# Reading a nanobody's interface with RsmD, swap by swap

The surface this nanobody covers is mostly beta strand and loop, with exposed leucines and aromatic rings set among charged side chains. It belongs to RsmD, the 16S rRNA (guanine(966)-N(2))-methyltransferase from Lentisphaerota.

Target sequence: MRIISGKARSIRLQAPPGSGLRPTEDRVKEALFAILGDLRDKNVLDLFAGSGALGLEALSRGAGTVFMLEKNPAHVLCMEKNLAAVRKAIGPDCGQVKIVTADAQHTSRVLSDWSGKFAVILADPPYNPPPGAFGGAALLQQPEFAAWAGTDCLLVLEHQYGEELPLFPHSPWHLLRQKRFGIRALSFLSQKNEPS

Starting nanobody: EVQLVESGGGVVQPGGSLRLSCAASGFTFDDNVMYWYRQAAGIERELIARILINGSARYVDSVKGRFTISRDNSENTMYLQMNSLRAEDTGLYYCAKIEIIGISRRHFIWGQGTLVTVSS

In silico complex, binder last:
Amino acid sequence: MRIISGKARSIRLQAPPGSGLRPTEDRVKEALFAILGDLRDKNVLDLFAGSGALGLEALSRGAGTVFMLEKNPAHVLCMEKNLAAVRKAIGPDCGQVKIVTADAQHTSRVLSDWSGKFAVILADPPYNPPPGAFGGAALLQQPEFAAWAGTDCLLVLEHQYGEELPLFPHSPWHLLRQKRFGIRALSFLSQKNEPS
Amino acid sequence: EVQLVESGGGVVQPGGSLRLSCAASGFTFDDNVMYWYRQAAGIERELIARILINGSARYVDSVKGRFTISRDNSENTMYLQMNSLRAEDTGLYYCAKIEIIGISRRHFIWGQGTLVTVSS
């Protein structure tokens, strides 16, 4: 897999051997970042970062600050190597990057100083998680995550196409758009800002 | 230019039916989650129903079983079939979407509304 656009375009990213990490397809990244538009000076969080494919793409496209959370230390080491290659390609104007070894379910606690400060949160949880594993539906049902993220945040969640997200009618999260990629989908969510 | 245009409203007796349409233009309809809201006089707009890109629908309790939302992505049109209408269903009916304007701004886009009057 590779960086698609920005100052690190065409830089190849590595994954740990035998990791079970699925690569984010180039077409998924292209569609996602086309919808997001200009990331310059924006704060971006990659919650299930893996090899860093999404967070490093945001960095290449000019994001001001990128946090990448990953709970598996072996994946973090791989991500650090990928970051080094991407940072070198971008050069001295590269945004700030923080790699955090943490479980996404603890995001609001681990990043408590960053409440309300992310313009975009990217969530691409593991494909086919074990029963009871923390994933996208569980994230959406955490009141503390919603409160921590705030109303100015766009949440992008990758999930199985046709999965009913636990939102209507009482969730603070509202669906704006969905984009299908075969058996997978991207959902774009925000918390309700009352219409004027 | 993003536009939503509702039609199909009118006057109907209690127990009657109406079918509302929402014609959409200026955006990729197939990718957008769509909503119906309604507004009675003196009351805030209330959410009625939501439809996903695959046609999966959800309803608030007050209309569940009586209203059916649907979409035709080839015609860029959403529908609301309203059956067993009651006086309390009287109001202005809006289709809506939430627009992403860059990553820092989201807002509702509304149509002009179509009036439904249920009179005995």

Every structure here, and every verdict on whether a swap helps, hurts or leaves binding alone, is computed rather than measured. Numbering is sequential along each chain, not by an antibody scheme, so residues above 120 always belong to the target.

At the start, the nanobody's CDR1 loop lies along the target strand from L175 to K179. CDR2 covers Y161, E164 and F168, while CDR3 reaches across L154 and L176. Each mutant is made from, and compared with, the best design so far, called the reference.

## 1. R to G at position 106

Swapping R to G at position 106 in CDR3 gives a better predicted binder. The arginine lies against the target's L154, L176 and S190 and hydrogen bonds to the D152 backbone, whereas glycine only grazes S190. However, the binder's S104 now bonds to that backbone and meets the target's A119 and C153. Removing the long side chain probably lets the loop settle differently, outweighing contacts lost by the binder's I100 and I103. This mutant becomes the reference.

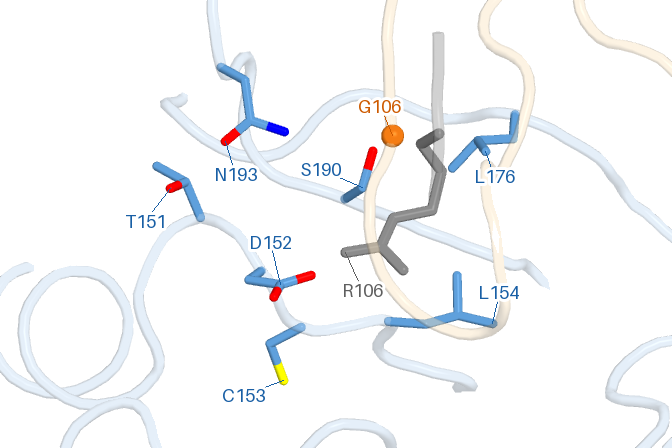
R to G at position 106, with the old side chain in gray, the new residue in orange and target residues, including D152, L154 and S190, in blue. Dashes in these pictures mark polar contacts in a single prediction; only those that persist from model to model count as bonds in the text.

## 2. R to E at position 105

With R to E at position 105, predicted binding is about the same. The CDR3 arginine hardly reaches the target's D152, while glutamate rests against it, bringing two negative charges together. The position seems to tolerate even a charge reversal, but the reference keeps arginine.

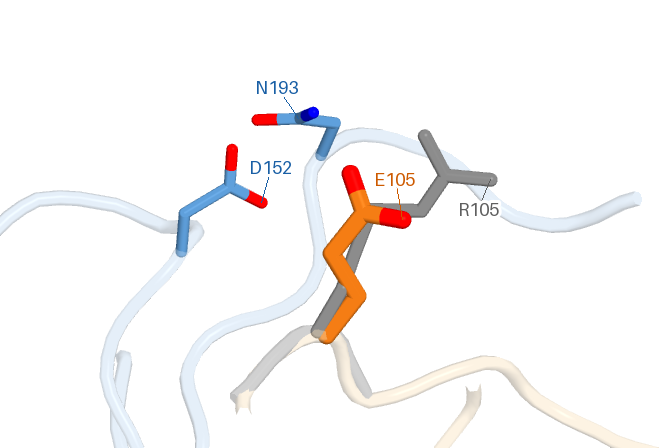
R to E at position 105, beside the target's D152 and N193.

## 3. Swaps at positions 35, 105 and 107

This mutant combines Y to E at position 35, R to Y at position 105 and H to Y at position 107, and it ranks far lower. In the reference, the binder's Y35 hydrogen bonds to the target's L175 backbone, while R105 and H107 only skim the surface. That makes position 35 the natural suspect, but the mutant cannot be placed reliably on the target and the swaps cannot be separated.

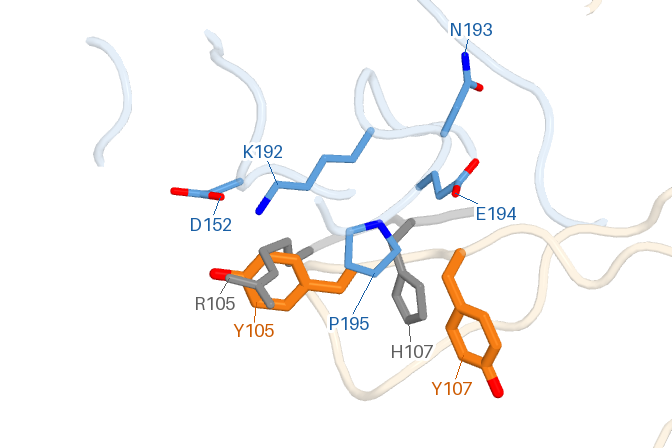
R to Y at position 105 and H to Y at position 107, near the target's D152, N193 and E194.

## 4. Swaps at positions 32, 53 and 98

With N to S at position 32, I to P at position 53 and I to V at position 98, the modelled interface improves. Direct contacts change little: position 32 still brushes the target's L176 and R177, position 53 still meets Q178, and position 98 keeps L176 while releasing H174.

Elsewhere, the binder's F108 picks up H174, its N54 gains a hydrogen bond to Y161, and its W110 leaves P195. The smaller side chains may let their neighbours fit better, though no single swap can take the credit. All three enter the reference.

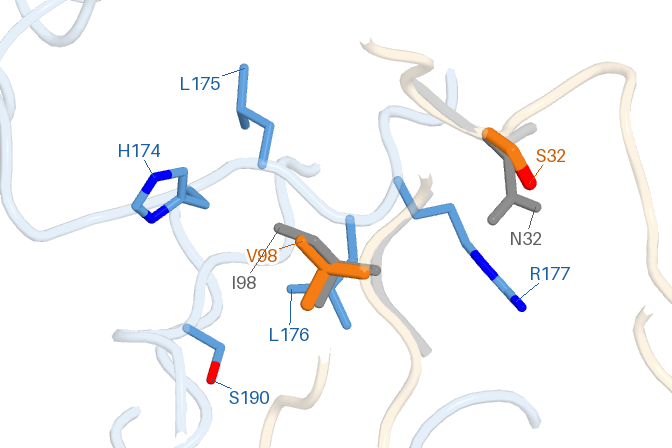
I to V at position 98 and N to S at position 32, along the target's H174 to R177.

## 5. I to L at position 100

Changing I to L at position 100 yields a mutant that is predicted to bind better. Both versions of this CDR3 residue sit against the target's L154 and L176, so the contacts alone do not explain the gain. Leucine branches farther from the backbone, which may suit the shape of this hydrophobic patch. The swap is carried forward.

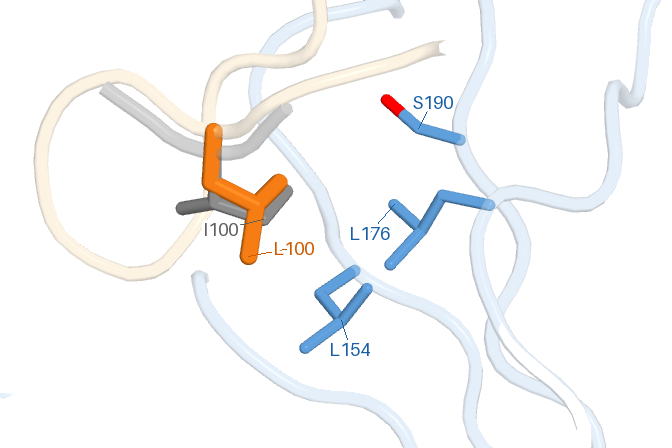
I to L at position 100, with the target's L154, L176 and S190.

## 6. Swaps at positions 31, 32 and 35

Together, D to S at position 31, S to D at position 32 and Y to R at position 35 make a far poorer predicted binder. The salt bridge to the target's R177 moves from position 31 to 32, and the hydrogen bonds to the Q178 and L175 backbones survive. In CDR3, R105 and G106 lose contacts with N193.

So much is preserved that the size of the drop is hard to explain. Perhaps the salt bridge is less well placed, or arginine cannot replace the tyrosine ring.

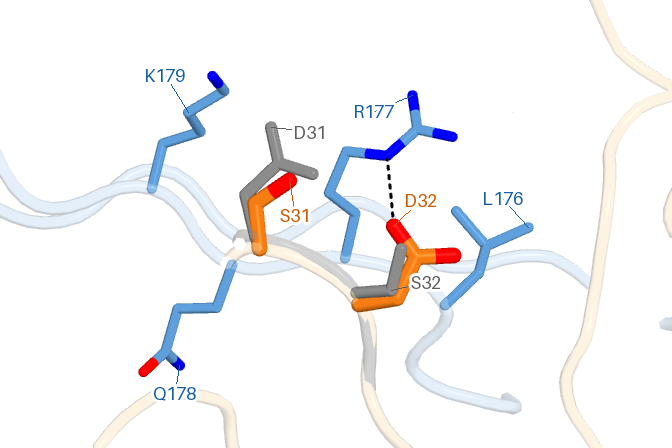
D to S at position 31 and S to D at position 32, beside the target's R177, Q178 and K179.

## 7. G to R at position 106

When G to R at position 106 restores the starting residue, the modelled interface deteriorates sharply. In the current reference, the glycine backbone hydrogen bonds to the target's S190 and N193. Arginine instead bonds to the D152 backbone and lies across C153, L154 and S190, while the binder's S104 loses its bonds to D152 and C153. As in mutant 1, R106 and S104 appear to compete for the same spot.

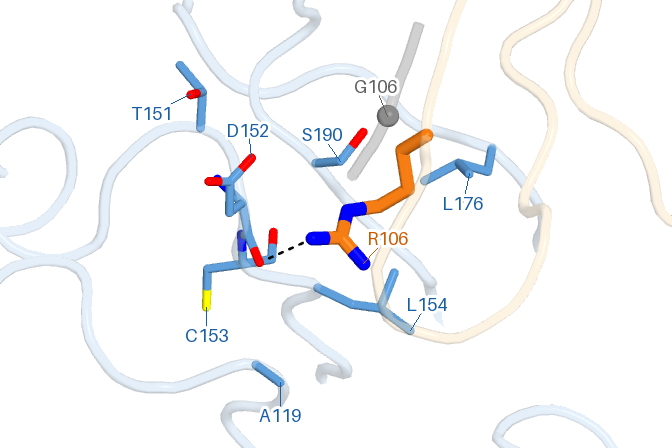
G to R at position 106, among the target's D152, C153, L154 and S190.

## 8. Swaps at positions 33, 52 and 108

A mutant carrying V to L at position 33, L to Y at position 52 and F to N at position 108 is predicted to bind far worse. In the reference, V33 nestles against the target's L175 to R177, L52 lightly touches that strand, and F108 leans on H174 and K192. The mutant has no trustworthy bound arrangement. Crowding at the strand and loss of the phenylalanine ring are both plausible causes.

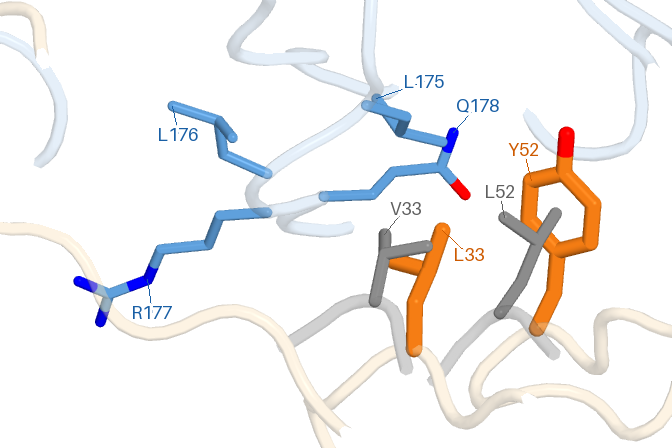
V to L at position 33 and L to Y at position 52, facing the target's L175 to Q178.

## 9. Swaps at positions 33, 52 and 100

Here V to L at position 33 comes with L to W at position 52 and L to Y at position 100, and the design ranks far lower. Again its placement is too uncertain to read new contacts. All three swaps add bulk, either by the target's L175 or where the binder's L100 meets L154 and L176. Overfilling is a reasonable guess, with no one swap singled out.

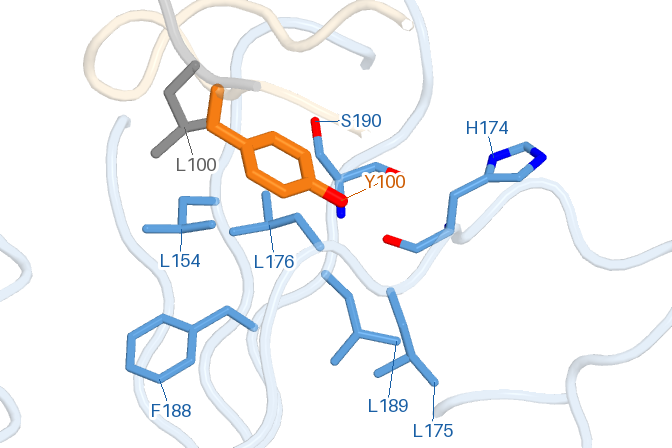
L to Y at position 100, with the mutant laid onto the earlier design's pose near the target's L154, L176 and F188.

## 10. S to K at position 32

Swapping S to K at position 32 leaves the ranking essentially level. Serine scarcely contacts the target, whereas lysine lies along R177, and a backbone bond between the binder's G106 and N193 is lost. Any benefit from the extra contact may be cancelled by that loss or by the neighbouring positive charges. Serine stays.

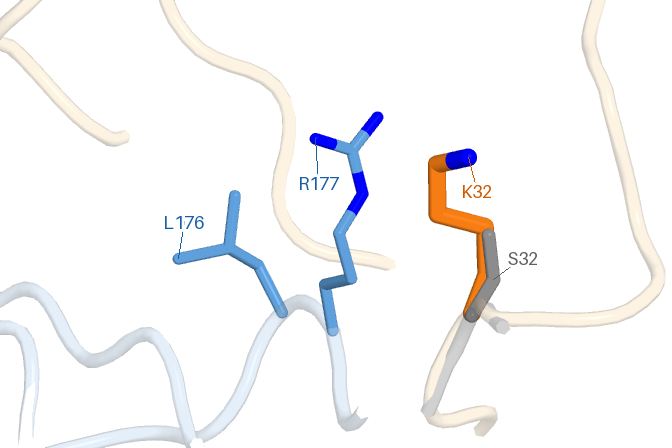
S to K at position 32, next to the target's L176 and R177.

## 11. Swaps at positions 59, 106 and 107

Combining Y to L at position 59, G to I at position 106 and H to T at position 107 gives a poorer predicted binder. Positions 59 and 107 have little contact before or after. Isoleucine touches the target's L154, S190 and K192, but glycine's backbone bonds disappear, as do those from the binder's S104 to D152 and C153. The resemblance to mutant 7 points to bulk at position 106, although this mutant does not isolate it.

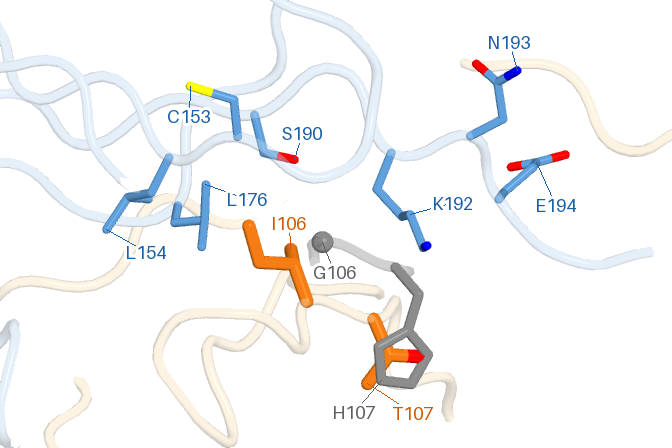
G to I at position 106 and H to T at position 107, with the target's L154, S190, K192 and N193.

## 12. V to Y at position 33

On its own, V to Y at position 33 makes the modelled interface deteriorate greatly. Tyrosine keeps valine's contacts with the target's L175 to R177, including the backbone bond to L176, and adds hydrogen bonds to Q178 and S187. These contacts do not account for the result. A large ring may be costly to accommodate where the two backbones run so close, whatever bonds it adds.

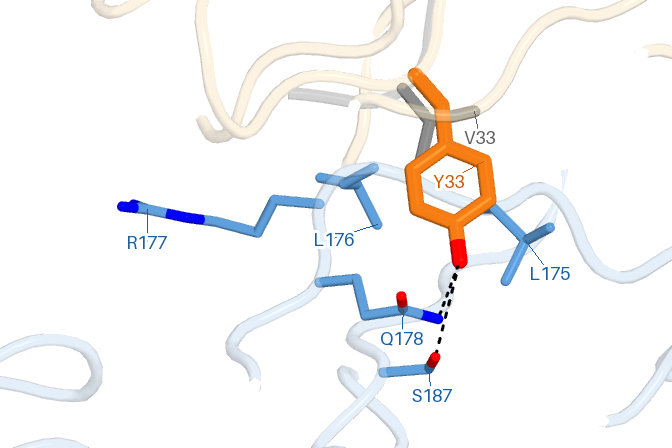
V to Y at position 33, with the target's L175 to Q178 and S187.

## 13. Swaps at positions 31, 33 and 98

With D to N at position 31, V to I at position 33 and V to P at position 98, the nanobody is predicted to bind much worse. Proline still touches the target's L176, but CDR1 loses its salt bridge to R177 and its backbone bonds to Q178 and L176. The binder's P53 and N54 also shed contacts. Weaker pairing with the strand is a likely cause, and new contacts at P169 and F188 apparently cannot compensate.

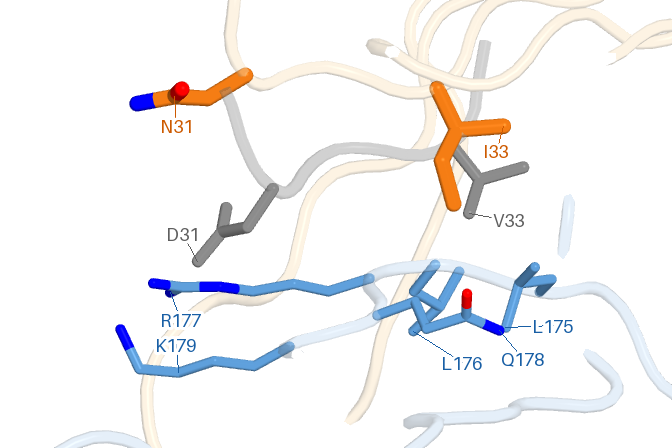
V to I at position 33 and D to N at position 31, along the target's L175 to K179.

## 14. Swaps at positions 32, 53 and 106

The combination of S to D at position 32, P to I at position 53 and G to R at position 106 ranks much lower. The new aspartate finds no lasting partner, isoleucine adds contact with the target's Y161, and arginine meets L176 and S190 without glycine's bonds to N193.

CDR3 gains contacts with the target's I35, L36 and F188, while CDR1 loses the R177 salt bridge and the L176 backbone bond, suggesting a shifted binder. Arginine alone is very costly in mutant 7, so it could explain much of this drop.

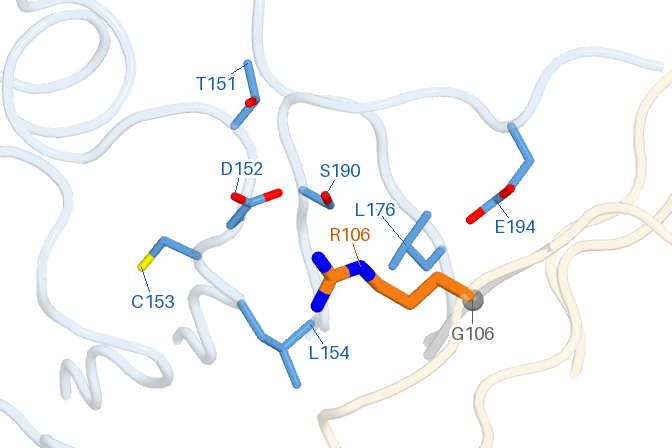
G to R at position 106, with the old binder laid onto the new pose near the target's L154, L176 and S190.

## 15. H to N at position 107

After H to N at position 107, the modelled interface is about as good as before. Histidine has a glancing contact with the target's E194, and asparagine an equally faint one with N193. Neither seems to contribute much, and the reference is unchanged.

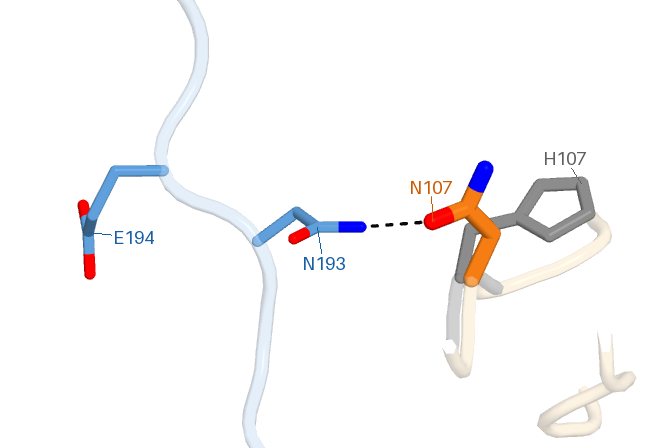
H to N at position 107, near the target's N193 and E194.

## 16. R to K at position 58

Exchanging R to K at position 58 produces a comparable predicted binder. This CDR2 lysine still rests against the target's E164 and F168 but lacks arginine's salt bridge to E164. That bridge appears dispensable, at least while a long, positive side chain remains. The swap is not kept.

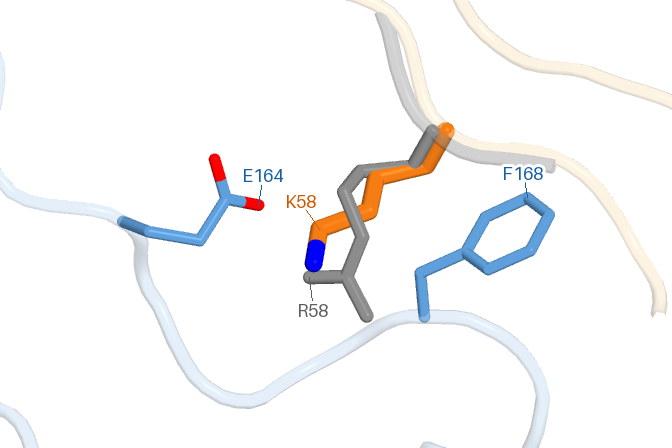
R to K at position 58, with the target's E164 and F168.

## 17. R to S at position 105

The mutant with R to S at position 105 ranks alongside the reference and does not replace it. Arginine both lies against the target's N193 and hydrogen bonds to it, and serine retains only the bond. Together with mutant 2, this suggests that neither length nor charge matters much here.

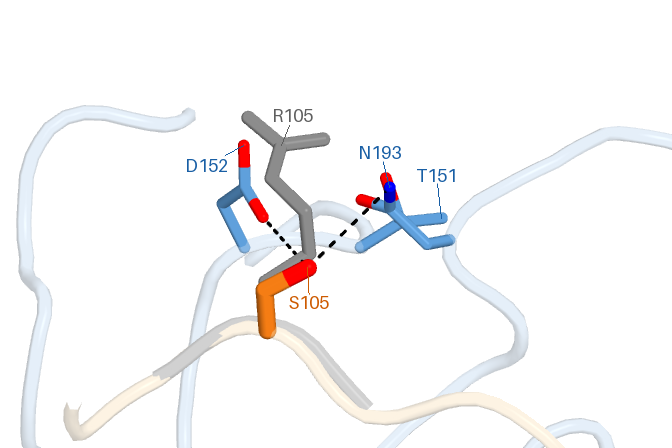
R to S at position 105, near the target's T151, D152 and N193.

## 18. R to I at position 50

With R to I at position 50, the design is predicted to bind worse. Isoleucine keeps the contact with the target's F168 but cannot form arginine's salt bridge to E164. Farther away, the binder's G106 loses its bonds to N193. This bridge seems more valuable than the one from position 58, although this swap also removes a positive charge that mutant 16 preserves.

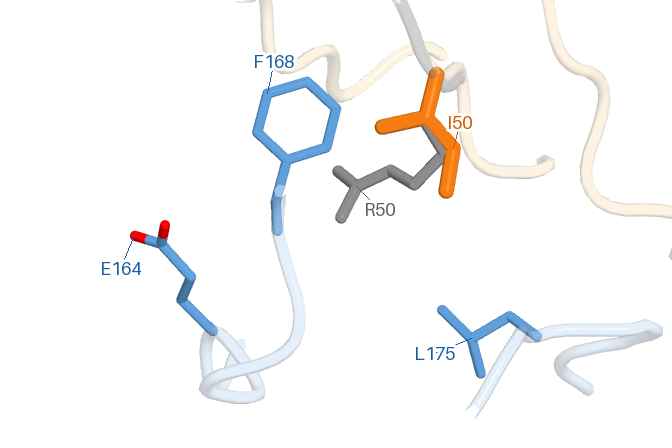
R to I at position 50, with the target's E164, F168 and L175.

## What this target wants from a binder

The best design overall is mutant 5, a far better predicted binder than the start, with a confidently modelled interface. It carries N to S at position 32, I to P at position 53, I to V at position 98, I to L at position 100 and R to G at position 106.

Final nanobody: EVQLVESGGGVVQPGGSLRLSCAASGFTFDDSVMYWYRQAAGIERELIARILPNGSARYVDSVKGRFTISRDNSENTMYLQMNSLRAEDTGLYYCAKVELIGISRGHFIWGQGTLVTVSS

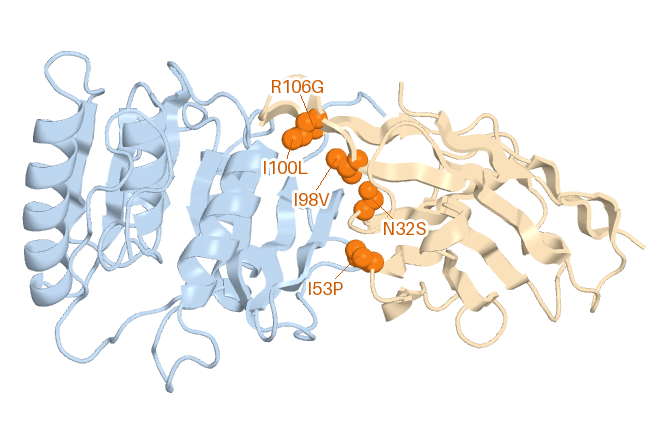
The whole final complex, with the target in pale blue, the binder in pale orange and side chains that differ from the start as orange spheres.

The predictions favor a CDR1 that pairs closely with the target's L175 to K179 strand: aspartate at position 31 opposite R177, a compact valine at 33, and tyrosine at 35 bonding to the L175 backbone. The evidence for 31 and 35 comes only from combined swaps. In CDR2, they favor arginine at 50 facing E164 and F168, and accept arginine or lysine at 58.

In CDR3, the preference is for modest aliphatic side chains over the target's L154 and L176, especially leucine at 100. Glycine at 106 appears to leave room for the binder's S104 to bond with D152 and C153. Positions 32, 105 and 107 tolerate the single swaps tried.

The predictions argue against bulk at 33 or 106, removing the charge at 50, and disturbing CDR1's backbone pairing. On this surface, close backbone fit seems to matter more than extra side-chain contact.